Problem Set: A Three-Helix Minibinder Against a Cache-Domain Protein

A tryptophan near the start of the target chain gives this site its character: a broad aromatic face on a short helix, with lysines close by. The target is the Single Cache domain 2-containing protein from Burkholderiales, and the sequence shown may be only one domain of it. All structures here are computed, and whether a substitution strengthens, weakens or preserves binding is also judged by computation, not measured.

Target sequence: MKRLITKSALWLGVALMAGGGGIARAATTEEAVALVKEAVQLVRQDREKAFTEFNNPAGRFVKGELYIVAVSLDGVVLAHGANAKMINKNILEIKDTDGKQFVKEQTNLAKTKGSGWVDFRWPNPVTKAIEPKTVYIEKVDDLLIAGGIYKK
Starting binder, 81 residues: LTLEEATANLVANVYALYERNSAAALLRMKNAHVRLINEDIAEAESEEEREFFKEFKRRAIKIWDFFIQAARVEAGESPNQ

The predicted pose of the binder on its target:
Amino acid sequence: MKRLITKSALWLGVALMAGGGGIARAATTEEAVALVKEAVQLVRQDREKAFTEFNNPAGRFVKGELYIVAVSLDGVVLAHGANAKMINKNILEIKDTDGKQFVKEQTNLAKTKGSGWVDFRWPNPVTKAIEPKTVYIEKVDDLLIAGGIYKK
Amino acid sequence: LTLEEATANLVANVYALYERNSAAALLRMKNAHVRLINEDIAEAESEEEREFFKEFKRRAIKIWDFFIQAARVEAGESPNQ
């Protein structure tokens, strides 16, 4: 009989309560594409206004778990709808929990095909779990616009 | 306690620590936690229990390293050590 096999596995001893807040509807892949295309159009019209709107957590570019990130093709975050601490940071070499350098894949896809989808694993701030995520990216001028959903 | 439950608990706990701690503090916490896992591996009473903790160790290192990386990036440091 196992008596204390869980000492290190229960380190801190507290399971986090998942899904406690209000209902955030899961976005669809179609909604992610539509939001990214809207964001791309705004970047073409007025880049500075676009970044200001992407960065606004109460703005039209943040819809529950769906938000916009603008990244230079060298991997520098120019705008981030969910985490302002990432702005002006180079994330090109960042790895998900499987070691995937998904930003490098995003920038390569933008350079070679102009748009597409990149899958990786990322923390979900609502569930506090690491979940599979799919992110649509589209190149505009010298940067890419990213928007994604957590897969169910 | 299953491996999946232990993994999910660890993610939630390290996420909470990451929100309030520097990368350096998180690294010290990782090292302390890995030492505890090593003790559980050494003290395992069955091969099944030993394999549980060995696999938990592999997962724990990935989880800690991910959040340490995130803390470094947010602080403007290199994501790699």

That tryptophan is the target's W11. In the starting model, the binder's helix 2 lies along it, with H33 and L36 packing there and E39 and D40 reaching K7 and S8. Helix 1 faces the target's strands through V11, Y15 and E19. Helix 3 runs from the N-terminal segment to W122 and P123, ending at E74 beside K85 and M86. Each round below tests substitutions on the best design so far.

1. The first round pairs E to Q at position 45 with F to H at position 53. E45, in a loop, sits at the fringe near the target's M1 and R3; F53, on helix 3, packs against I5. If we make both substitutions, do we lose affinity?
Prediction: No, affinity is kept, and the starting design stays the best so far. Q45 makes no lasting contact, while H53 leans on T6 instead of I5. Position 53 probably lies at an edge where one modest contact can replace another.

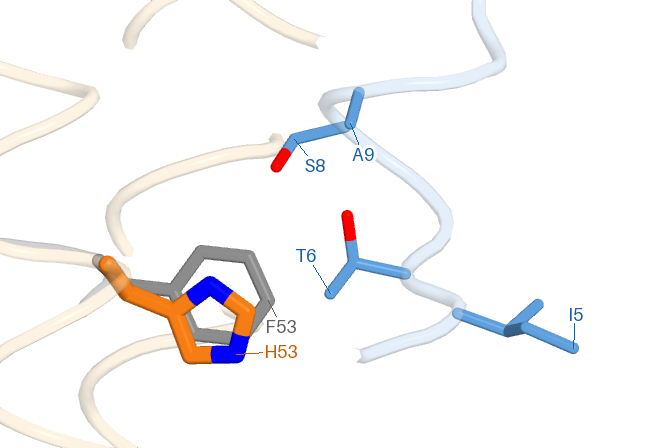
F to H at position 53, with the old side chain gray, the new one orange and target residues I5, T6, S8 and A9 blue. These views use one predicted model apiece and draw its polar contacts as dashes; the text follows the consensus of the predictions, so the two can differ.

2. Now L to V at position 36 joins F to L at position 66. L36, on helix 2, packs on W11; F66, on helix 3, packs on D96, T97, W122 and P123. Does the pair improve complementarity at the interface with the target?
Prediction: Yes, binding improves, and both substitutions carry forward. V36 now touches K7 and S8 as well as W11, and L66 keeps T97, W122 and P123 but leaves D96. Smaller aliphatic side chains may simply fit better here, though the pair cannot show which one matters more.

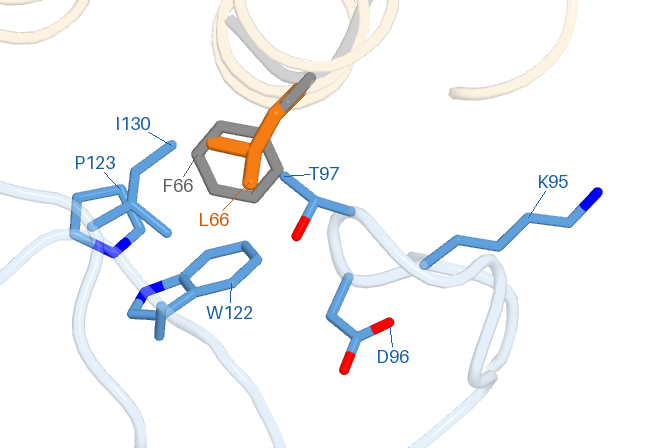
F to L at position 66, shown with target residues K95, D96, T97, W122, P123 and I130.

3. This round shortens one acid and reverses another: E to D at position 19 and E to R at position 74. E19 forms a salt bridge with K128. E74 hydrogen-bonds to N83, packs on K85 and M86, and uses its own backbone to hydrogen-bond to K89. Would swapping the best design so far for this variant improve our hit against the target?
Prediction: No, a large setback, so neither is kept. The model finds no trustworthy placement for the variant, so its new contacts cannot be read. A likely contributor is charge, since R74 would put a positive group near K85 and K89.

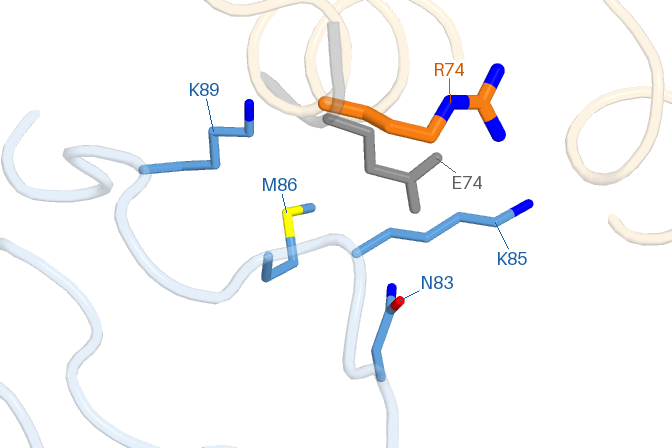
E to R at position 74, shown with target residues N83, K85, M86 and K89.

4. Next come D to Y at position 40 and L to K at position 66. D40's side chain hydrogen-bonds to T6, to S8 and to the backbone of S8; L66 packs on T97, W122 and P123. I'd welcome your opinion on whether this pair pushes the affinity of the binder up or down.
Prediction: Down, and by a wide margin; the best design so far is unchanged. Again no dependable pose emerges. The pair would swap a compact acid for a bulky aromatic and put a charge on a greasy patch, and either could plausibly hurt.

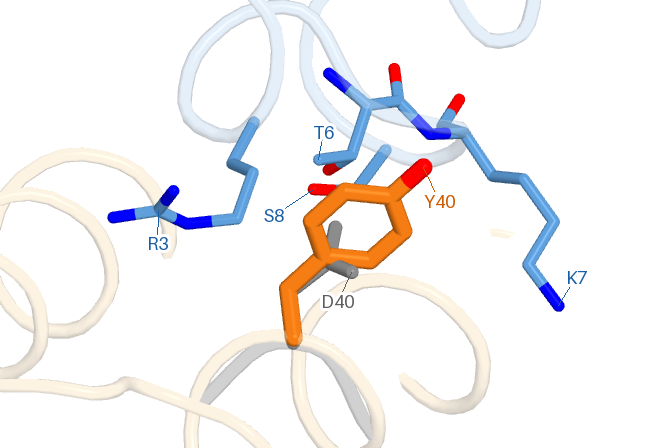
D to Y at position 40, with the variant laid onto the earlier design's pose, near target residues R3, T6, K7 and S8.

5. Positions 45 and 53 return, with E to D at 45 and F to Q at 53. In the current best design, E45 forms a salt bridge with R3 and F53 packs on T6. Quick sanity check on the pair: gain, loss, or wash?
Prediction: Wash, and neither is adopted. D45 lets go of R3, but the binder's E5 picks up a salt bridge to it. Q53 stays against T6 and adds hydrogen bonds to T6 and S8. The new polar contacts may just offset what is lost.

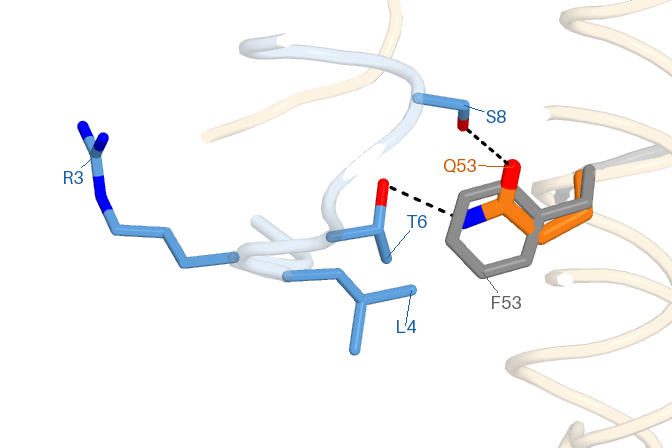
F to Q at position 53, shown with target residues R3, L4, T6 and S8.

6. Here V to K at position 11 is combined with H to M at position 33. V11, on helix 1, packs on A129 and I130. H33, on helix 2, packs on W11 and hydrogen-bonds through its side chain to the backbone of S8. In which direction does the pair push binding?
Prediction: Sharply downward, so both are dropped. The model cannot place this variant with confidence. One plausible cause is K11, whose charge would sit against small, nonpolar residues with the target's K128 next door.

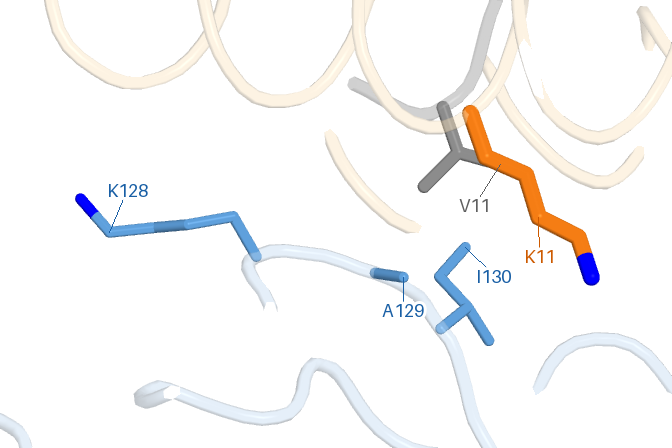
V to K at position 11, shown with target residues K128, A129 and I130.

7. Two helix 1 substitutions follow: N to Q at position 9 and A to K at position 12. N9's side chain hydrogen-bonds to the backbone of G13, while A12 only grazes A15 and K128. If we make them, do we lose affinity?
Prediction: No, we gain it, and both are carried forward. The contacts do not explain why. Q9 gives up its hydrogen bond for a light touch on L16, K12 lightly meets T127 and K128, and contacts made by L1, N13 and F56 disappear.

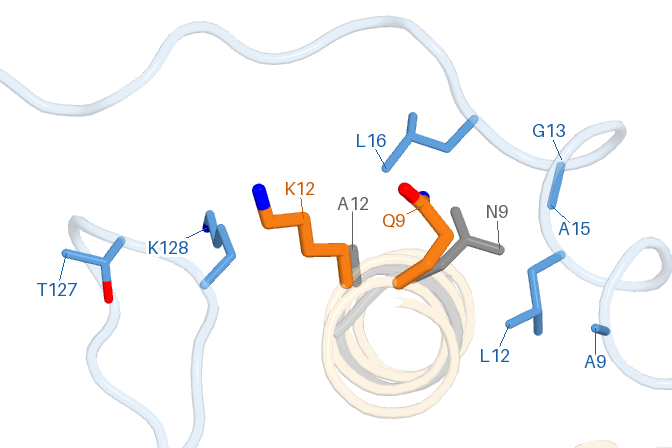
N to Q at position 9 and A to K at position 12, shown with target residues A9, L12, G13, A15, L16, T127 and K128.

8. H to M at position 33 returns, now with V to E at position 36. H33 packs on W11 and hydrogen-bonds to the backbone of S8; V36 packs on K7, S8 and W11. Does the pair improve complementarity at the interface with the target?
Prediction: No, binding is unchanged, and the best design so far stands. M33 keeps W11 but loses the hydrogen bond, while E36 both packs on W11 and hydrogen-bonds to it. W11 seems able to accept either greasy or polar neighbors.

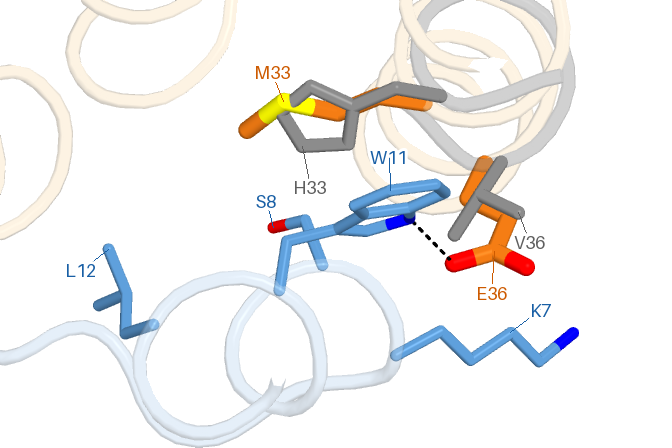
V to E at position 36 and H to M at position 33, shown with target residues K7, S8, W11 and L12.

9. This round changes N to T at position 13 and Q to E at position 69. N13 packs on L12 and A15, and its side chain hydrogen-bonds to the backbone of L12. Q69, on helix 3, packs on I94 and hydrogen-bonds to the backbone of K95. Would swapping the best design so far for this variant improve our hit against the target?
Prediction: No, a setback, and neither is kept. E69 preserves both of Q69's contacts, whereas T13 makes none that last. The lost N13 contacts are therefore the likelier cause, though the pair does not prove it.

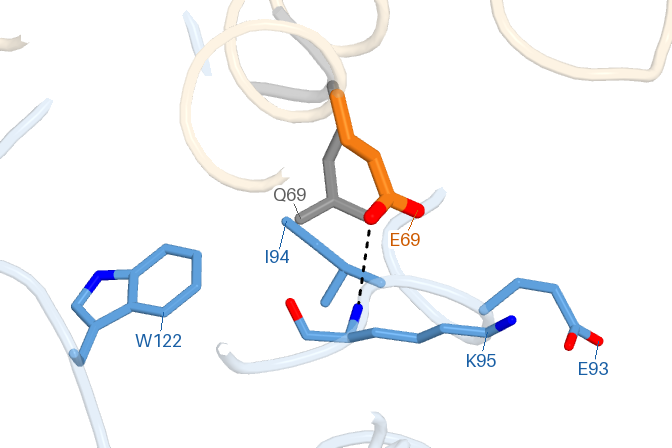
Q to E at position 69, shown with target residues E93, I94, K95 and W122.

10. At the end of helix 2, E becomes K at position 43 and A becomes V at position 44. E43 skims R3 and K7; A44 touches nothing consistently. I'd welcome your opinion on whether this pushes the affinity of the binder up or down.
Prediction: Neither direction, it seems, and the best design so far holds. Neither K43 nor V44 settles on a target residue. With so little contact at the outset, there is probably little to lose.

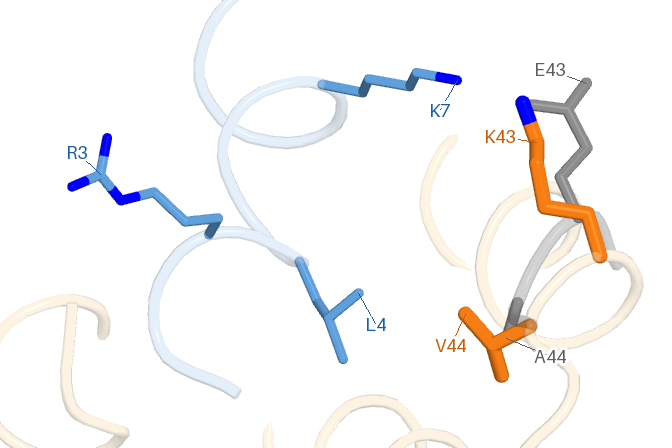
E to K at position 43 and A to V at position 44, shown with target residues R3, L4 and K7.

11. H to Y at position 33 comes with E to Q at position 39. H33 packs on W11 and bonds to the backbone of S8, while E39 packs on K7 and forms a salt bridge with it. Quick sanity check: gain, loss, or wash?
Prediction: Wash, so neither carries forward. Y33 keeps the hydrogen bond to S8's backbone but packs on L12 rather than W11, and Q39 loses K7. Because Q39 is neutral, the salt bridge goes, yet the predicted affinity holds.

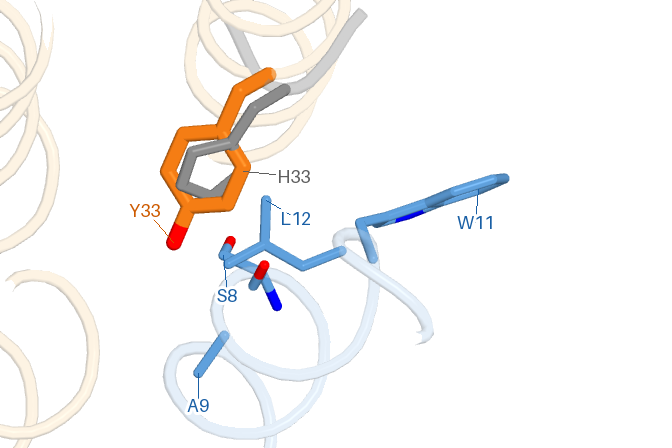
H to Y at position 33, shown with target residues S8, A9, W11 and L12.

12. E to L at position 43 is joined by K to E at position 62. E43 brushes R3 and K7; K62, on helix 3, brushes T97. In which direction does the pair push binding?
Prediction: Steeply downward, and both are rejected. L43 has no stable partner, E62 still only brushes T97, and Y15 loses P125. These small shifts do not account for so large a fall. One possibility is repulsion between E62 and the acidic D96 beside T97.

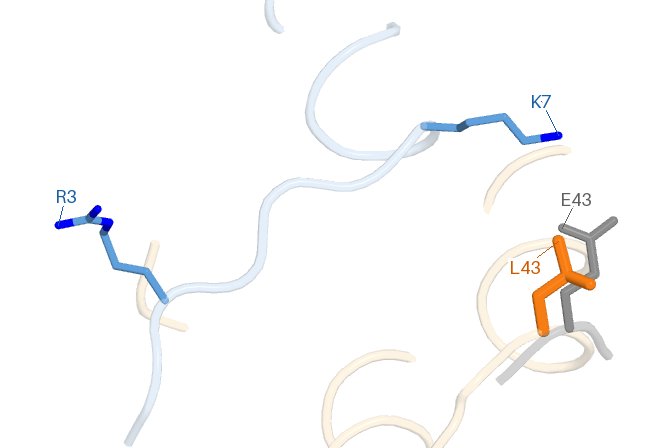
E to L at position 43, shown with target residues R3 and K7.

13. Helix 3 now takes two large aromatics, Q to Y at position 69 and A to F at position 70. Q69 packs on I94 and bonds to the backbone of K95, while A70 barely reaches M86. If we make both substitutions, do we lose affinity?
Prediction: Yes, affinity falls heavily, and neither is kept. Y69 holds on to I94, and F70 covers M86, I94, W122 and P123, but L66 loses T97 and W122. The added bulk probably crowds out packing that was already good.

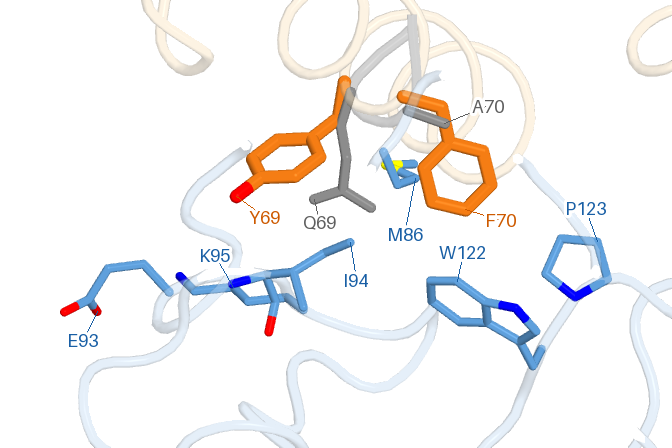
Q to Y at position 69 and A to F at position 70, shown with target residues M86, E93, I94, K95, W122 and P123.

14. Position 70 is tried again, A to I, alongside N to D at position 38. A70 barely reaches M86, and N38 has no regular target contact. Does the pair improve complementarity at the interface with the target?
Prediction: Yes, binding improves, and both are carried forward. I70 packs on W122 and L66 gains I130, although Y15 loses P125. D38 still touches nothing, so the visible gain is at position 70, where a mid-sized greasy side chain seems to fit.

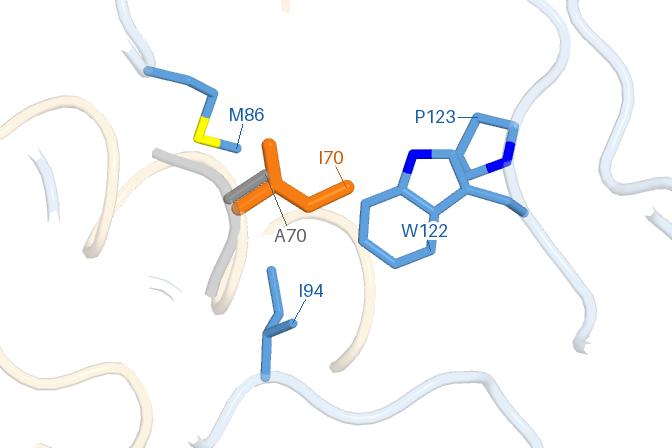
A to I at position 70, shown with target residues M86, I94, W122 and P123.

15. L to P at position 1 is paired with F to N at position 52. L1 glances off L4 and I5; F52, on helix 3, packs on L4. Would swapping the best design so far for this variant improve our hit against the target?
Prediction: No, it's a lateral change, and the best design so far remains. P1 and N52 hold no lasting contacts, but F53 moves onto L4 and Y15 regains P125. Those replacements may cover the loss.

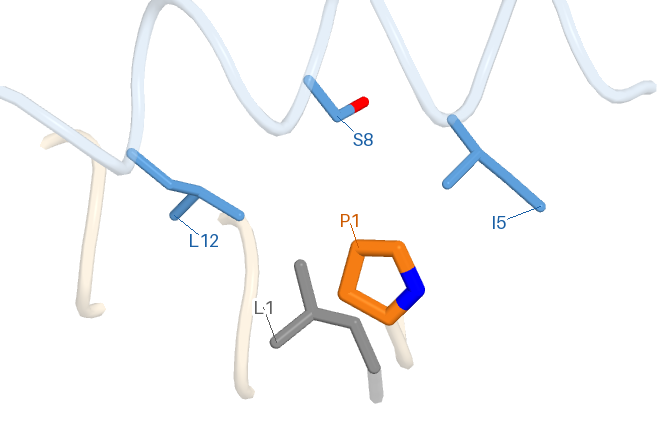
L to P at position 1, shown with target residues I5, S8 and L12.

16. F to Y at position 52 is combined with F to A at position 56. F52 packs on L4, and F56 makes slight contact with S8. I'd welcome your opinion on whether this pushes the affinity of the binder up or down.
Prediction: Neither, and the two are set aside. Both new side chains lack a steady partner; E39 packs on K7, while D40 drops its hydrogen bond to T6. The two phenylalanines probably contribute little at this edge.

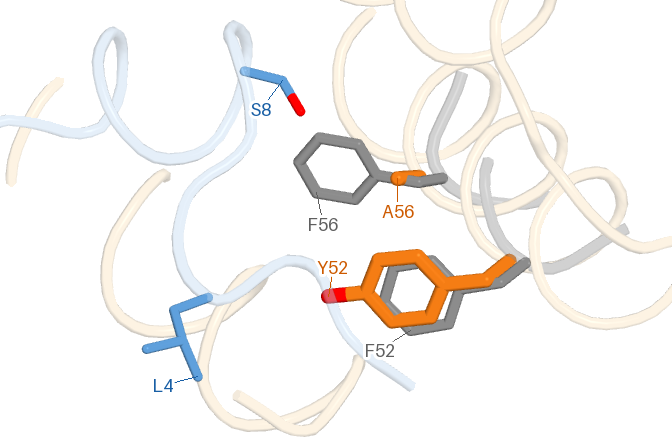
F to A at position 56 and F to Y at position 52, shown with target residues L4 and S8.

17. Y to F at position 15 is tested with F to A at position 53. Y15, on helix 1, packs on P123 and K128; F53 packs on T6. Quick sanity check: gain, loss, or wash?
Prediction: Wash, and neither is adopted. F15 keeps both of Y15's contacts, while A53 loses T6. The aromatic ring, rather than the hydroxyl, is likely what counts at position 15.

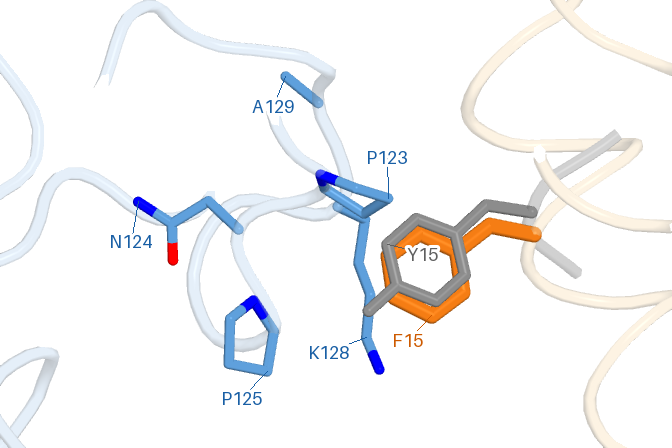
Y to F at position 15, shown with target residues P123, N124, P125, K128 and A129.

The overall best is the design from round 14. It carries V36, L66, Q9, K12, D38 and I70, and is predicted to bind far better than the start.

Final binder: LTLEEATAQLVKNVYALYERNSAAALLRMKNAHVRVIDEDIAEAESEEEREFFKEFKRRAIKIWDLFIQIARVEAGESPNQ

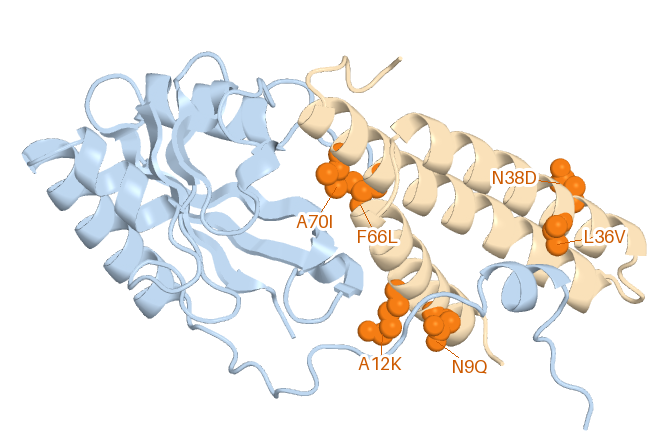
The whole final complex, target pale blue and binder pale orange, with side chains that differ from the start as orange spheres.

What does this target want from a binder? The predictions favor a greasy helix 3 surface against W122 and P123, with leucine at 66 and isoleucine at 70. The pairs containing lysine at 66 or phenylalanine at 70 fare far worse, so charge and excess bulk are best avoided there. Valine at 11 suits A129 and I130. Lysine there is the chief suspect in round 6, since methionine at 33 is tolerated in another pair.

Polar positions call for precision. Asparagine at 13, aspartate at 40 and glutamate at 74 hold specific contacts, and every pair that replaces one of them is predicted to weaken binding. The target's lysines make acids natural partners, but not equally necessary ones: glutamine at 39 is tolerated. Position 43 is unresolved, as lysine passes in one pair and leucine appears in a failing one.

Positions 1, 45, 52, 53 and 56 look forgiving, and position 33 accepts several side chains in some pairs. Position 15 needs its ring more than its hydroxyl. Effort is better spent on the W122 patch and the specific polar contacts than on this edge.